# Side-chain changes in a nanobody against ribosomal protein uL24

The starting design is a 123-residue nanobody, and it has no reliably modelled position on its target, the large ribosomal subunit protein uL24 from a Marinimicrobia bacterium. Every structure and binding effect here is computed rather than measured.

Target sequence: MNKIKREDTVMVLAGSYKGESGRVVKIIKEKNRAIVEGINKAKKHIRPTQDNPQGGIIEKELSINLSNLGLMNKGKLVKVGFGIDKDGKRYRINKKNGNKID

Starting nanobody: QVQLVESGGGLVQAGGSLRLSCTASGRTSSIATVAWFRQAPGKERDRVSAINLDDDIIWYHDSVKGRFTISRDNAKNTVYLQMNSLKPEDTAVYYCAARVYSPTRPGSLDEYWGQGTQVTVSS

In silico complex, binder last:
């Protein structure tokens, strides 16, 4: 079970986007990275073709290392821990206060 | 939504100072971050500085550290960029942008841009 999941709100902790937050769109587990909506955008030049006559410049979110992301819950950064319910399923908790995140 | 209006641009001699203002209206209590960008002719738009309005985390691009200062006045819904020791290479159109918590898509942010203000630094 990962500390950061798809659809979490996260804050960027380091680099050019430090202090920005956004929703996790995709987790790339094998590279320890995530794509965060609206963060780390790069411009891509799309040439006009018969199938796409408009072409132009688009922005695409590039991935960010998970070690540079912090989970946000209720507008605040949290340190993530794990609990186990009666059925043996793991769930995420806020380590500072023990409250469930999920 | 959110509307952003930049002001304070103009022509200044090298070594001089300008203060840019970014004034927000609309859903201002939902603004998460405000960032300043600049775009010189023929160049990509570059991120210059940013402030997180929830916790005052601030970022500066290395090219402006020690010369530019970002700040805010919540009562006026305004974010400032104080630009000191200006150089000709600081010449650009400066834009403010806000990332705002979505009212309809929890966890998502919407992005709004001002119209830009020209800053010209002469030798």
């Amino acid at each position: 079970m990962n500390k950061i999941k798809r659809e979490d709100t996260v804050m960027v902790l380091a680099g050019s986007y430090k202090g920005e937050s956004g929703r996790v769109v995709k987790i790339i587990k094998e590279k320890n990275r995530a794509i965060v909506e609206g963060i780390n955008k790069a411009k891509k030049h799309i040439r006009p073709t018969q199938d796409n006559p408009q072409g132009g410049i688009i922005e695409k979110e590039l991935s960010i290392n998970l070690s540079n992301l912090g989970l946000m819950n209720k507008g605040k950064l949290v340190k993530v821990g794990f609990g186990i319910d009666k059925d043996g399923k793991r769930y995420r908790i806020n380590k500072k206060n023990g409250n469930k995140i999920d | 939504q959110v509307q952003l209006v930049e002001s304070g641009g103009g022509l200044v001699q090298a070594g001089g100072s300008l203060r840019l203002s970014c004034t927000a209206s609309g859903r201002t209590s939902s603004i998460a971050t405000v960032a300043w960008f600049r775009q010189a002719p023929g160049k990509e738009r570059d991120r210059v500085s940013a402030i997180n309005l929830d916790d005052d985390i601030i970022w500066y691009h290395d090219s402006v550290k020690g010369r530019f200062t970002i700040s805010r006045d919540n009562a006026k819904n305004t974010v400032y960029l104080q630009m000191n020791s200006l150089k000709p290479e600081d010449t650009a159109v400066y834009y403010c942008a806000a990332r705002v918590y979505s009212p309809t898509r929890p966890g998502s942010l919407d992005e709004y841009w001002g119209q830009g203000t020209q800053v010209t630094v002469s030798s």

Residues are numbered sequentially along each chain, not by an antibody scheme. Each design is built on and compared with the template, meaning the best design so far.

## W59Y and R105Q

Our calculations indicate that W59Y with R105Q disfavors complex formation. The binder's CDR2 gets a smaller aromatic ring, and its CDR3 loses a positive charge. Neither version settles on the target, so no contacts explain the decline. The template stays.

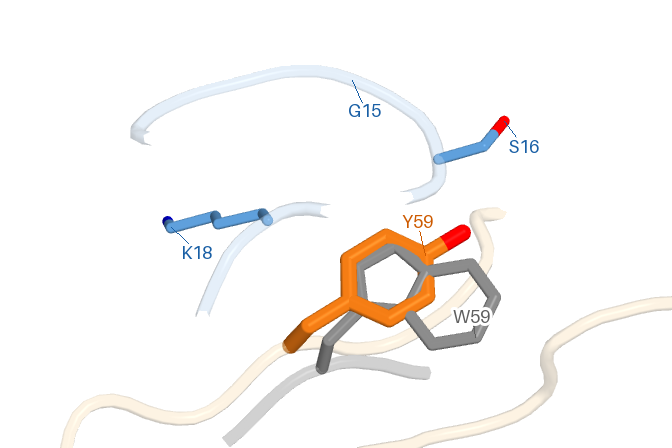
W59Y near target Gly15, Ser16 and Lys18, with the old side chain gray, the new one orange and target residues blue. Dashes in these pictures mark polar contacts in a single prediction; the text follows the consensus of the predictions, so the two can differ.

## P106E and S108Y

With P106E and S108Y, the binder is predicted to bind less readily. In CDR3, a flexible acid replaces a rigid proline and a bulky ring replaces a small serine. The pose remains uncertain, and neither change is kept.

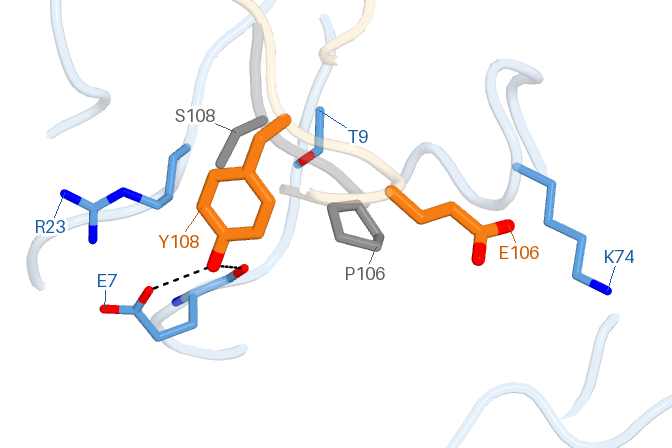
P106E and S108Y near target Glu7, Thr9, Arg23 and Lys74, with the old binder laid onto the new pose.

## I57Y and R99N

Given I57Y and R99N, the binder is expected to bind less avidly. CDR2 gains an aromatic ring, while CDR3 trades a long cation for a short, neutral amide. Without a dependable pose we cannot trace the cause, and both are dropped.

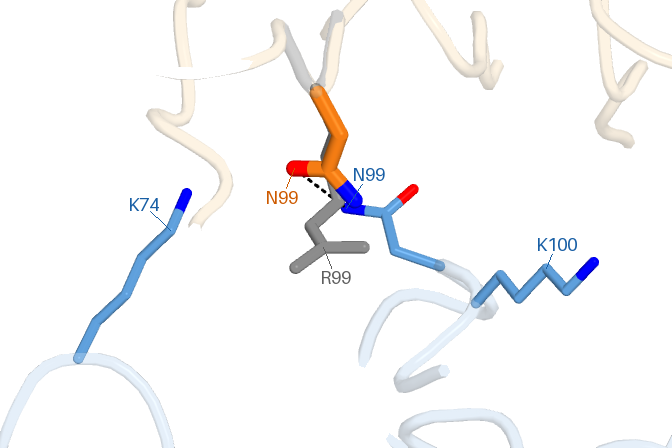
R99N near target Lys74, Asn99 and Lys100, with the old binder laid onto the new pose.

## R105Y and G107S

If the binder undergoes R105Y and G107S, its complex is predicted to form less readily. These CDR3 changes remove a charge and restrict a flexible glycine position. The binder still finds no clear seat, and the template stands.

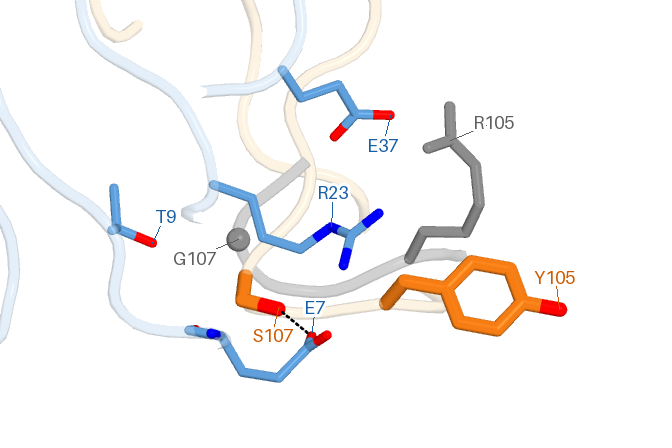
R105Y and G107S near target Glu7, Thr9, Arg23 and Glu37.

## W59Y and L109E

Swap in W59Y and L109E, and the modelled binder ends up weaker. The smaller CDR2 ring now comes with an acid in place of a hydrophobic CDR3 leucine. Again the placement is too uncertain to interpret, and we keep neither.

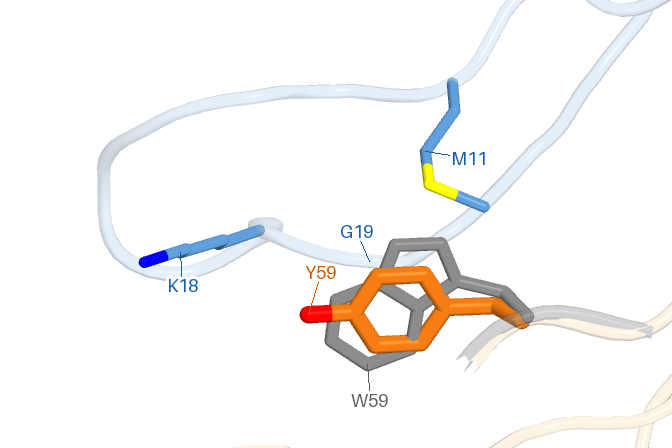
W59Y near target Met11, Lys18 and Gly19, with the old binder laid onto the new pose.

## A50S and N52S

Our calculations indicate that A50S with N52S favors complex formation. A defined pose appears, with both CDR2 serines at the interface: Ser50 grazes target Lys18, and Ser52 rests against target Gly19. Small side chains may let the loop approach this stretch, though we cannot credit either change alone. This design becomes the template.

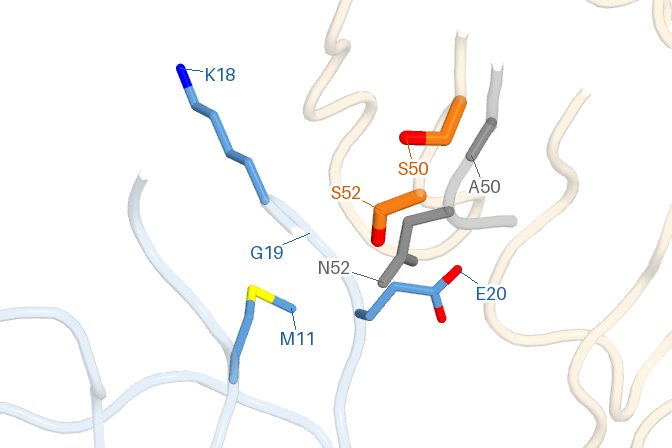
A50S and N52S near target Met11, Lys18, Gly19 and Glu20.

## Y101W

With Y101W, the binder is predicted to bind far more readily. In CDR3, Tyr101 only brushes target Met72, whereas Trp101 lies against Thr9, Ser21 and Met72, all in target strands. The broader indole probably covers a surface that tyrosine cannot span. The gain comes even though binder Trp59 stops packing against target Gly15. Trp101 joins the template.

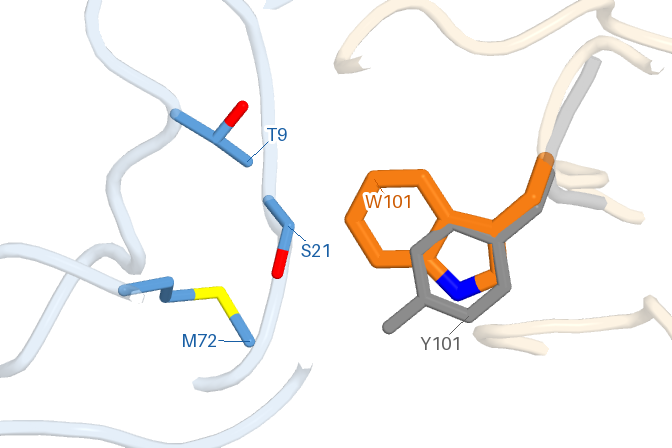
Y101W near target Thr9, Ser21 and Met72.

## S52N and D55Y

Given S52N and D55Y, the binder is expected to bind more avidly. Ser52 makes only glancing contact with target Gly19 in the template, while the restored Asn52 packs against it and hydrogen-bonds to its backbone. Also in CDR2, Asp55 scarcely reaches target Met11, but Tyr55 packs against Met11 and Leu77 and hydrogen-bonds to the Leu77 backbone.

An aromatic ring plausibly suits these hydrophobic neighbors better than a carboxylate does. Either change could contribute, and both enter the template.

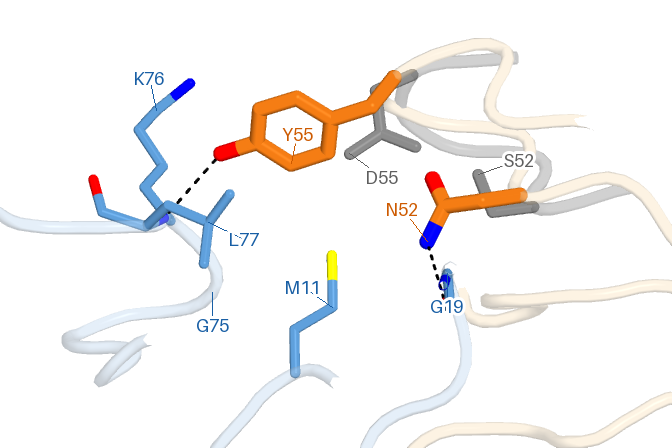
S52N and D55Y near target Met11, Gly19, Gly75, Lys76 and Leu77.

## N52Y

If the binder undergoes N52Y, its complex is predicted to form far less readily. Asn52 sits against target Gly19 and bonds to its backbone, but with tyrosine the whole pose becomes unreliable. A site this close to the target's main chain probably lacks room for a ring. Asn52 stays.

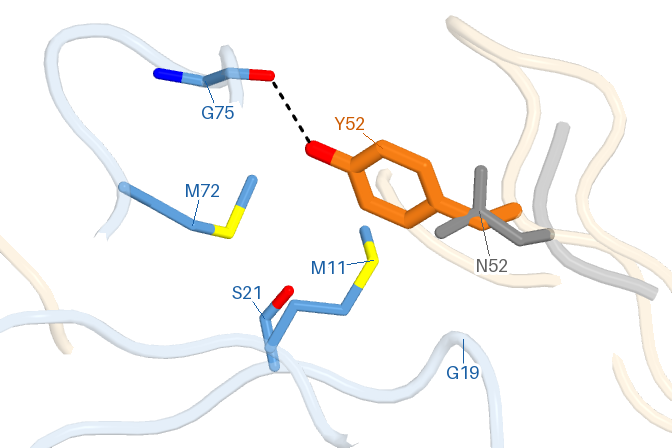
N52Y near target Met11, Gly19, Ser21, Met72 and Gly75.

## S108A

Swap in S108A, and the modelled binder binds much like the template. Ser108 in CDR3 skims target Arg23 and Glu37, and alanine skims only Arg23. The hydroxyl seems to contribute little. With no clear gain, we retain serine.

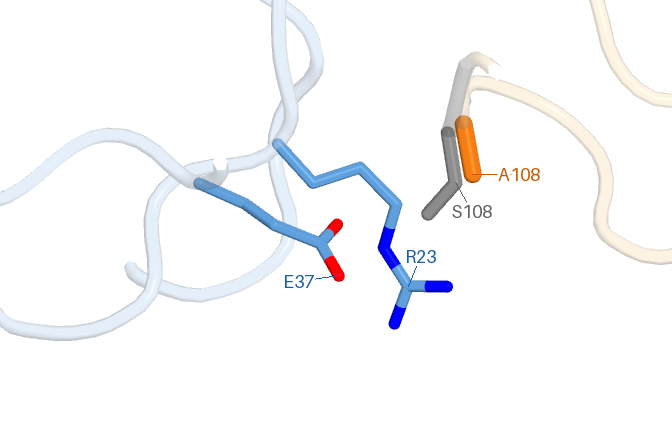
S108A near target Arg23 and Glu37.

## Y55H and R99I

Our calculations indicate that Y55H with R99I strongly disfavors complex formation. In the template, Tyr55 engages target Met11 and Leu77, while Arg99 forms a salt bridge with target Glu20 and a hydrogen bond to the Ser21 backbone. Histidine is shorter and less hydrophobic than tyrosine, and isoleucine can make neither of arginine's polar interactions. The design loses its defined pose, through either change or both, and is set aside.

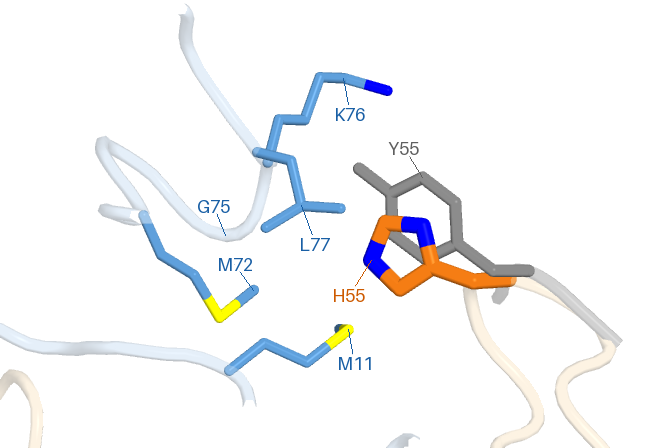
Y55H near target Met11, Met72, Gly75, Lys76 and Leu77, with the variant laid onto the earlier design's pose.

## I58T

With I58T, the binder is predicted to bind about as before. Isoleucine and threonine at this CDR2 position each make only slight contact with target Lys18, which suggests that little depends on hydrophobicity here. The template is unchanged.

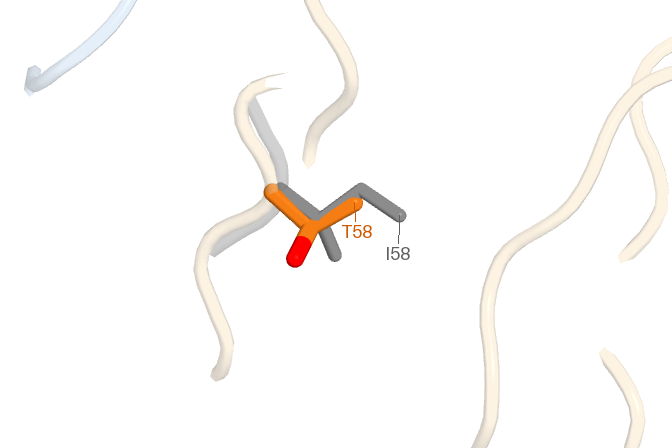
I58T, with no target residue close enough to be drawn.

## N52A and G107L

Given N52A and G107L, the binder is expected to bind far less avidly. Ala52 still packs against target Gly19 but lacks asparagine's backbone hydrogen bond. In CDR3, Gly107 lightly touches target Thr9, Gly22 and Arg23; leucine's contacts, with Glu7, Thr9 and Arg23, are just as light. Binder Arg47 gains packing against target Glu20.

The missing bond may be costly, or leucine may strain the loop. We keep neither change.

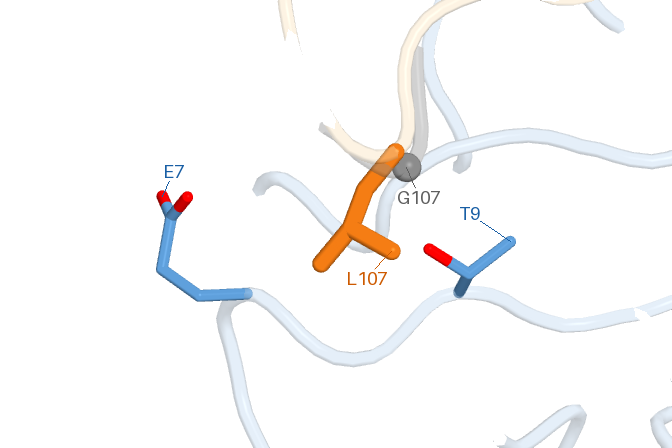
G107L near target Glu7 and Thr9.

## R99V

If the binder undergoes R99V, its complex is predicted to form far less readily. Short, nonpolar valine can replace neither the salt bridge to target Glu20 nor the hydrogen bond to the Ser21 backbone, and no dependable pose remains. Because this change stands alone, it is our clearest evidence that Arg99 anchors the interface. Arginine stays.

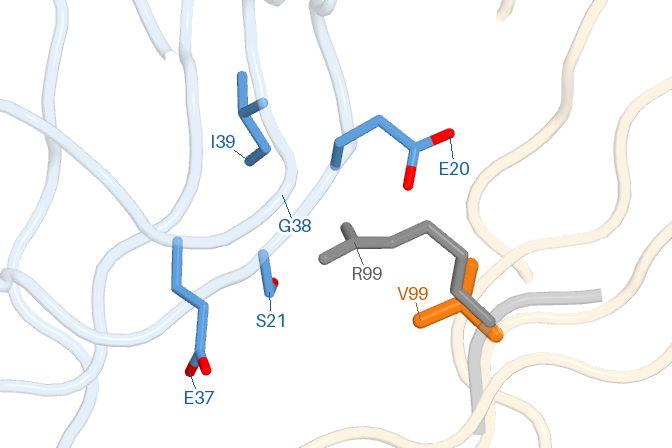
R99V near target Glu20, Ser21, Glu37, Gly38 and Ile39.

## W59H and W101H

Swap in W59H and W101H, and the modelled binder ends up much weaker. Trp59 packs against target Ser16 and Lys18; histidine keeps Ser16 and bonds to its backbone, but loses Lys18. His101 holds no persistent contact, giving up Thr9, Ser21 and Met72. Elsewhere, binder Leu109 leaves target Ser21, and Arg47 gains packing against target Glu20.

The small, polar rings probably bury too little surface, consistent with the earlier gain from Y101W. Both tryptophans remain.

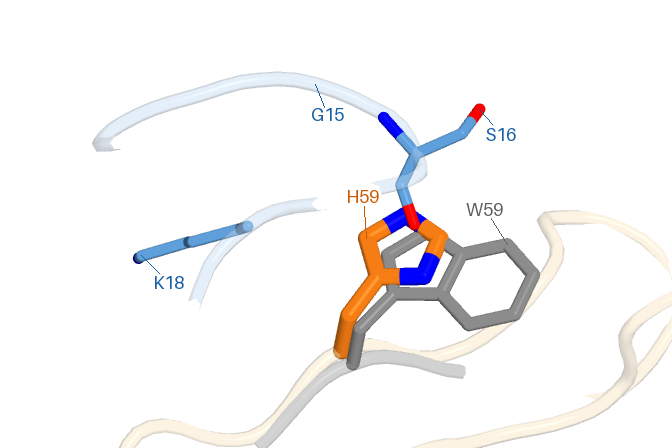
W59H near target Gly15, Ser16 and Lys18.

## R99K and G107V

Our calculations indicate that R99K with G107V strongly disfavors complex formation. Lys99 preserves the salt bridge to target Glu20, but its backbone partner is Gly38 instead of Ser21. Val107 replaces glycine's light contacts with a hydrogen bond from its own backbone to target Thr9, and binder Trp59 gains one to the target's Ser16 backbone.

These contacts do not readily explain the loss. Arginine's forked head may matter beyond its charge, or valine may distort CDR3. The template stands.

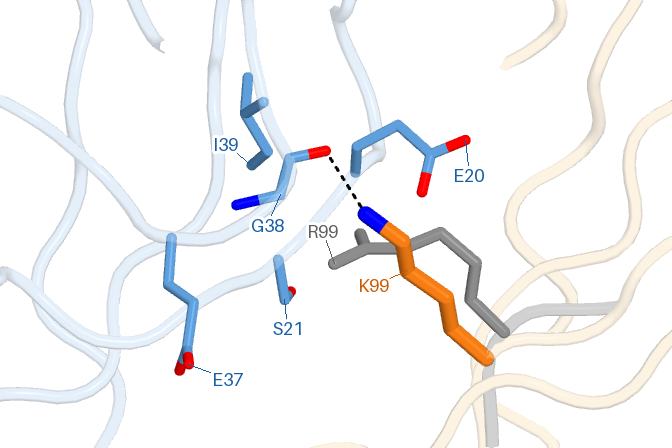
R99K near target Glu20, Ser21, Glu37, Gly38 and Ile39.

## I58R

With I58R, the binder is predicted to bind much as before. Arginine, like isoleucine, only grazes target Lys18. Since hydrophobic, polar and charged residues all fare alike, this position probably lies outside the working interface. Ile58 is retained.

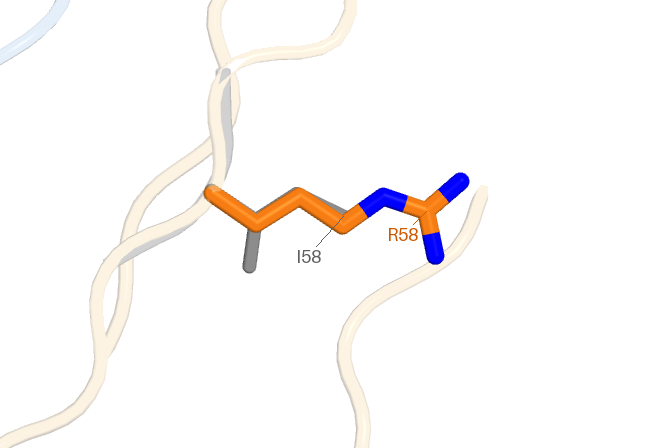
I58R, with no target residue near enough to be shown.

## T33V and Y55W

Given T33V and Y55W, the binder is expected to bind less avidly. In CDR1, valine keeps threonine's packing against target Glu20 but has no hydroxyl to maintain the hydrogen bond. Trp55 still packs against target Met11 but loses both the packing and the backbone bond at Leu77. Binder Arg99 gains packing against target Gly38. Either lost hydroxyl could account for the decline, and neither change is kept.

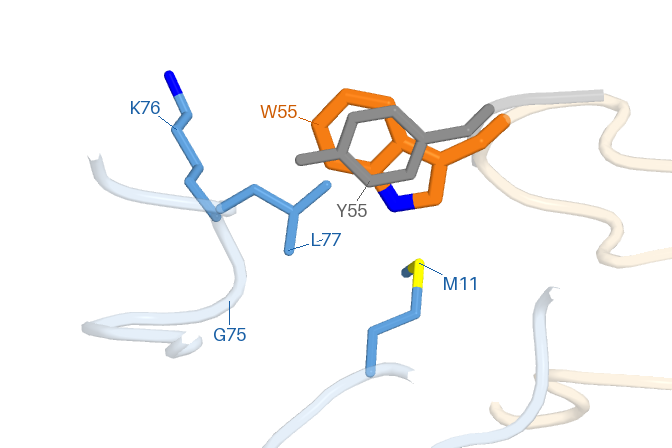
Y55W near target Met11, Gly75, Lys76 and Leu77.

## What the predictions favor against uL24

The best design carries A50S, D55Y and Y101W, with position 52 back at its original asparagine. It has a confidently modelled interface and is predicted to bind far better than the start.

Final nanobody: QVQLVESGGGLVQAGGSLRLSCTASGRTSSIATVAWFRQAPGKERDRVSSINLDYDIIWYHDSVKGRFTISRDNAKNTVYLQMNSLKPEDTAVYYCAARVWSPTRPGSLDEYWGQGTQVTVSS

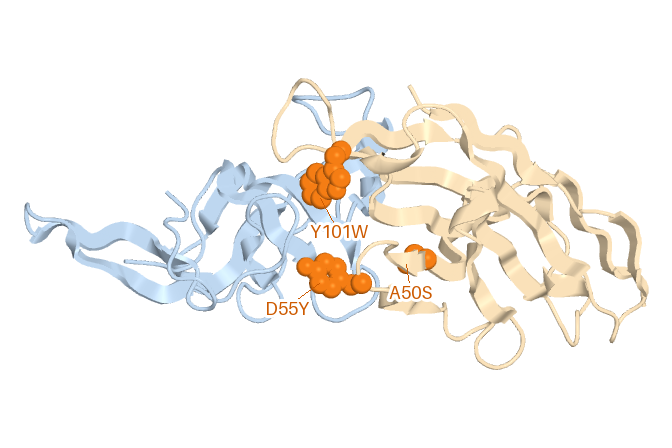
The final complex, with the target pale blue, the binder pale orange and side chains that differ from the start as orange spheres.

The predictions favor a polar center built around target Glu20. Binder Arg99 supplies a salt bridge and reaches the Ser21 backbone, while Thr33 offers Glu20 a hydroxyl. Framework Arg47, never varied, also pairs with Glu20, packs against target Tyr17 and bonds to the Ser16 backbone. Nearby, the target's Gly19 backbone suits a compact hydrogen-bonding residue, Asn52.

Around this center, the models favor aromatic and hydrophobic side chains. Trp101 covers target Thr9, Ser21 and Met72, and Tyr55 combines packing against Met11 and Leu77 with a backbone hydrogen bond. Trp59 lies against target Ser16 and Lys18, Ile57 against Lys18 and Gly19, and Leu109 against Ser21. Binder positions 58 and 108 tolerate the changes tried but gain nothing from them.

The clearest things to avoid are a bulky ring at binder position 52 and a short nonpolar residue at 99. The predictions also caution against histidine at the aromatic positions, losing the hydroxyls at 33 and 55, and enlarging Gly107, although those changes appear only in pairs.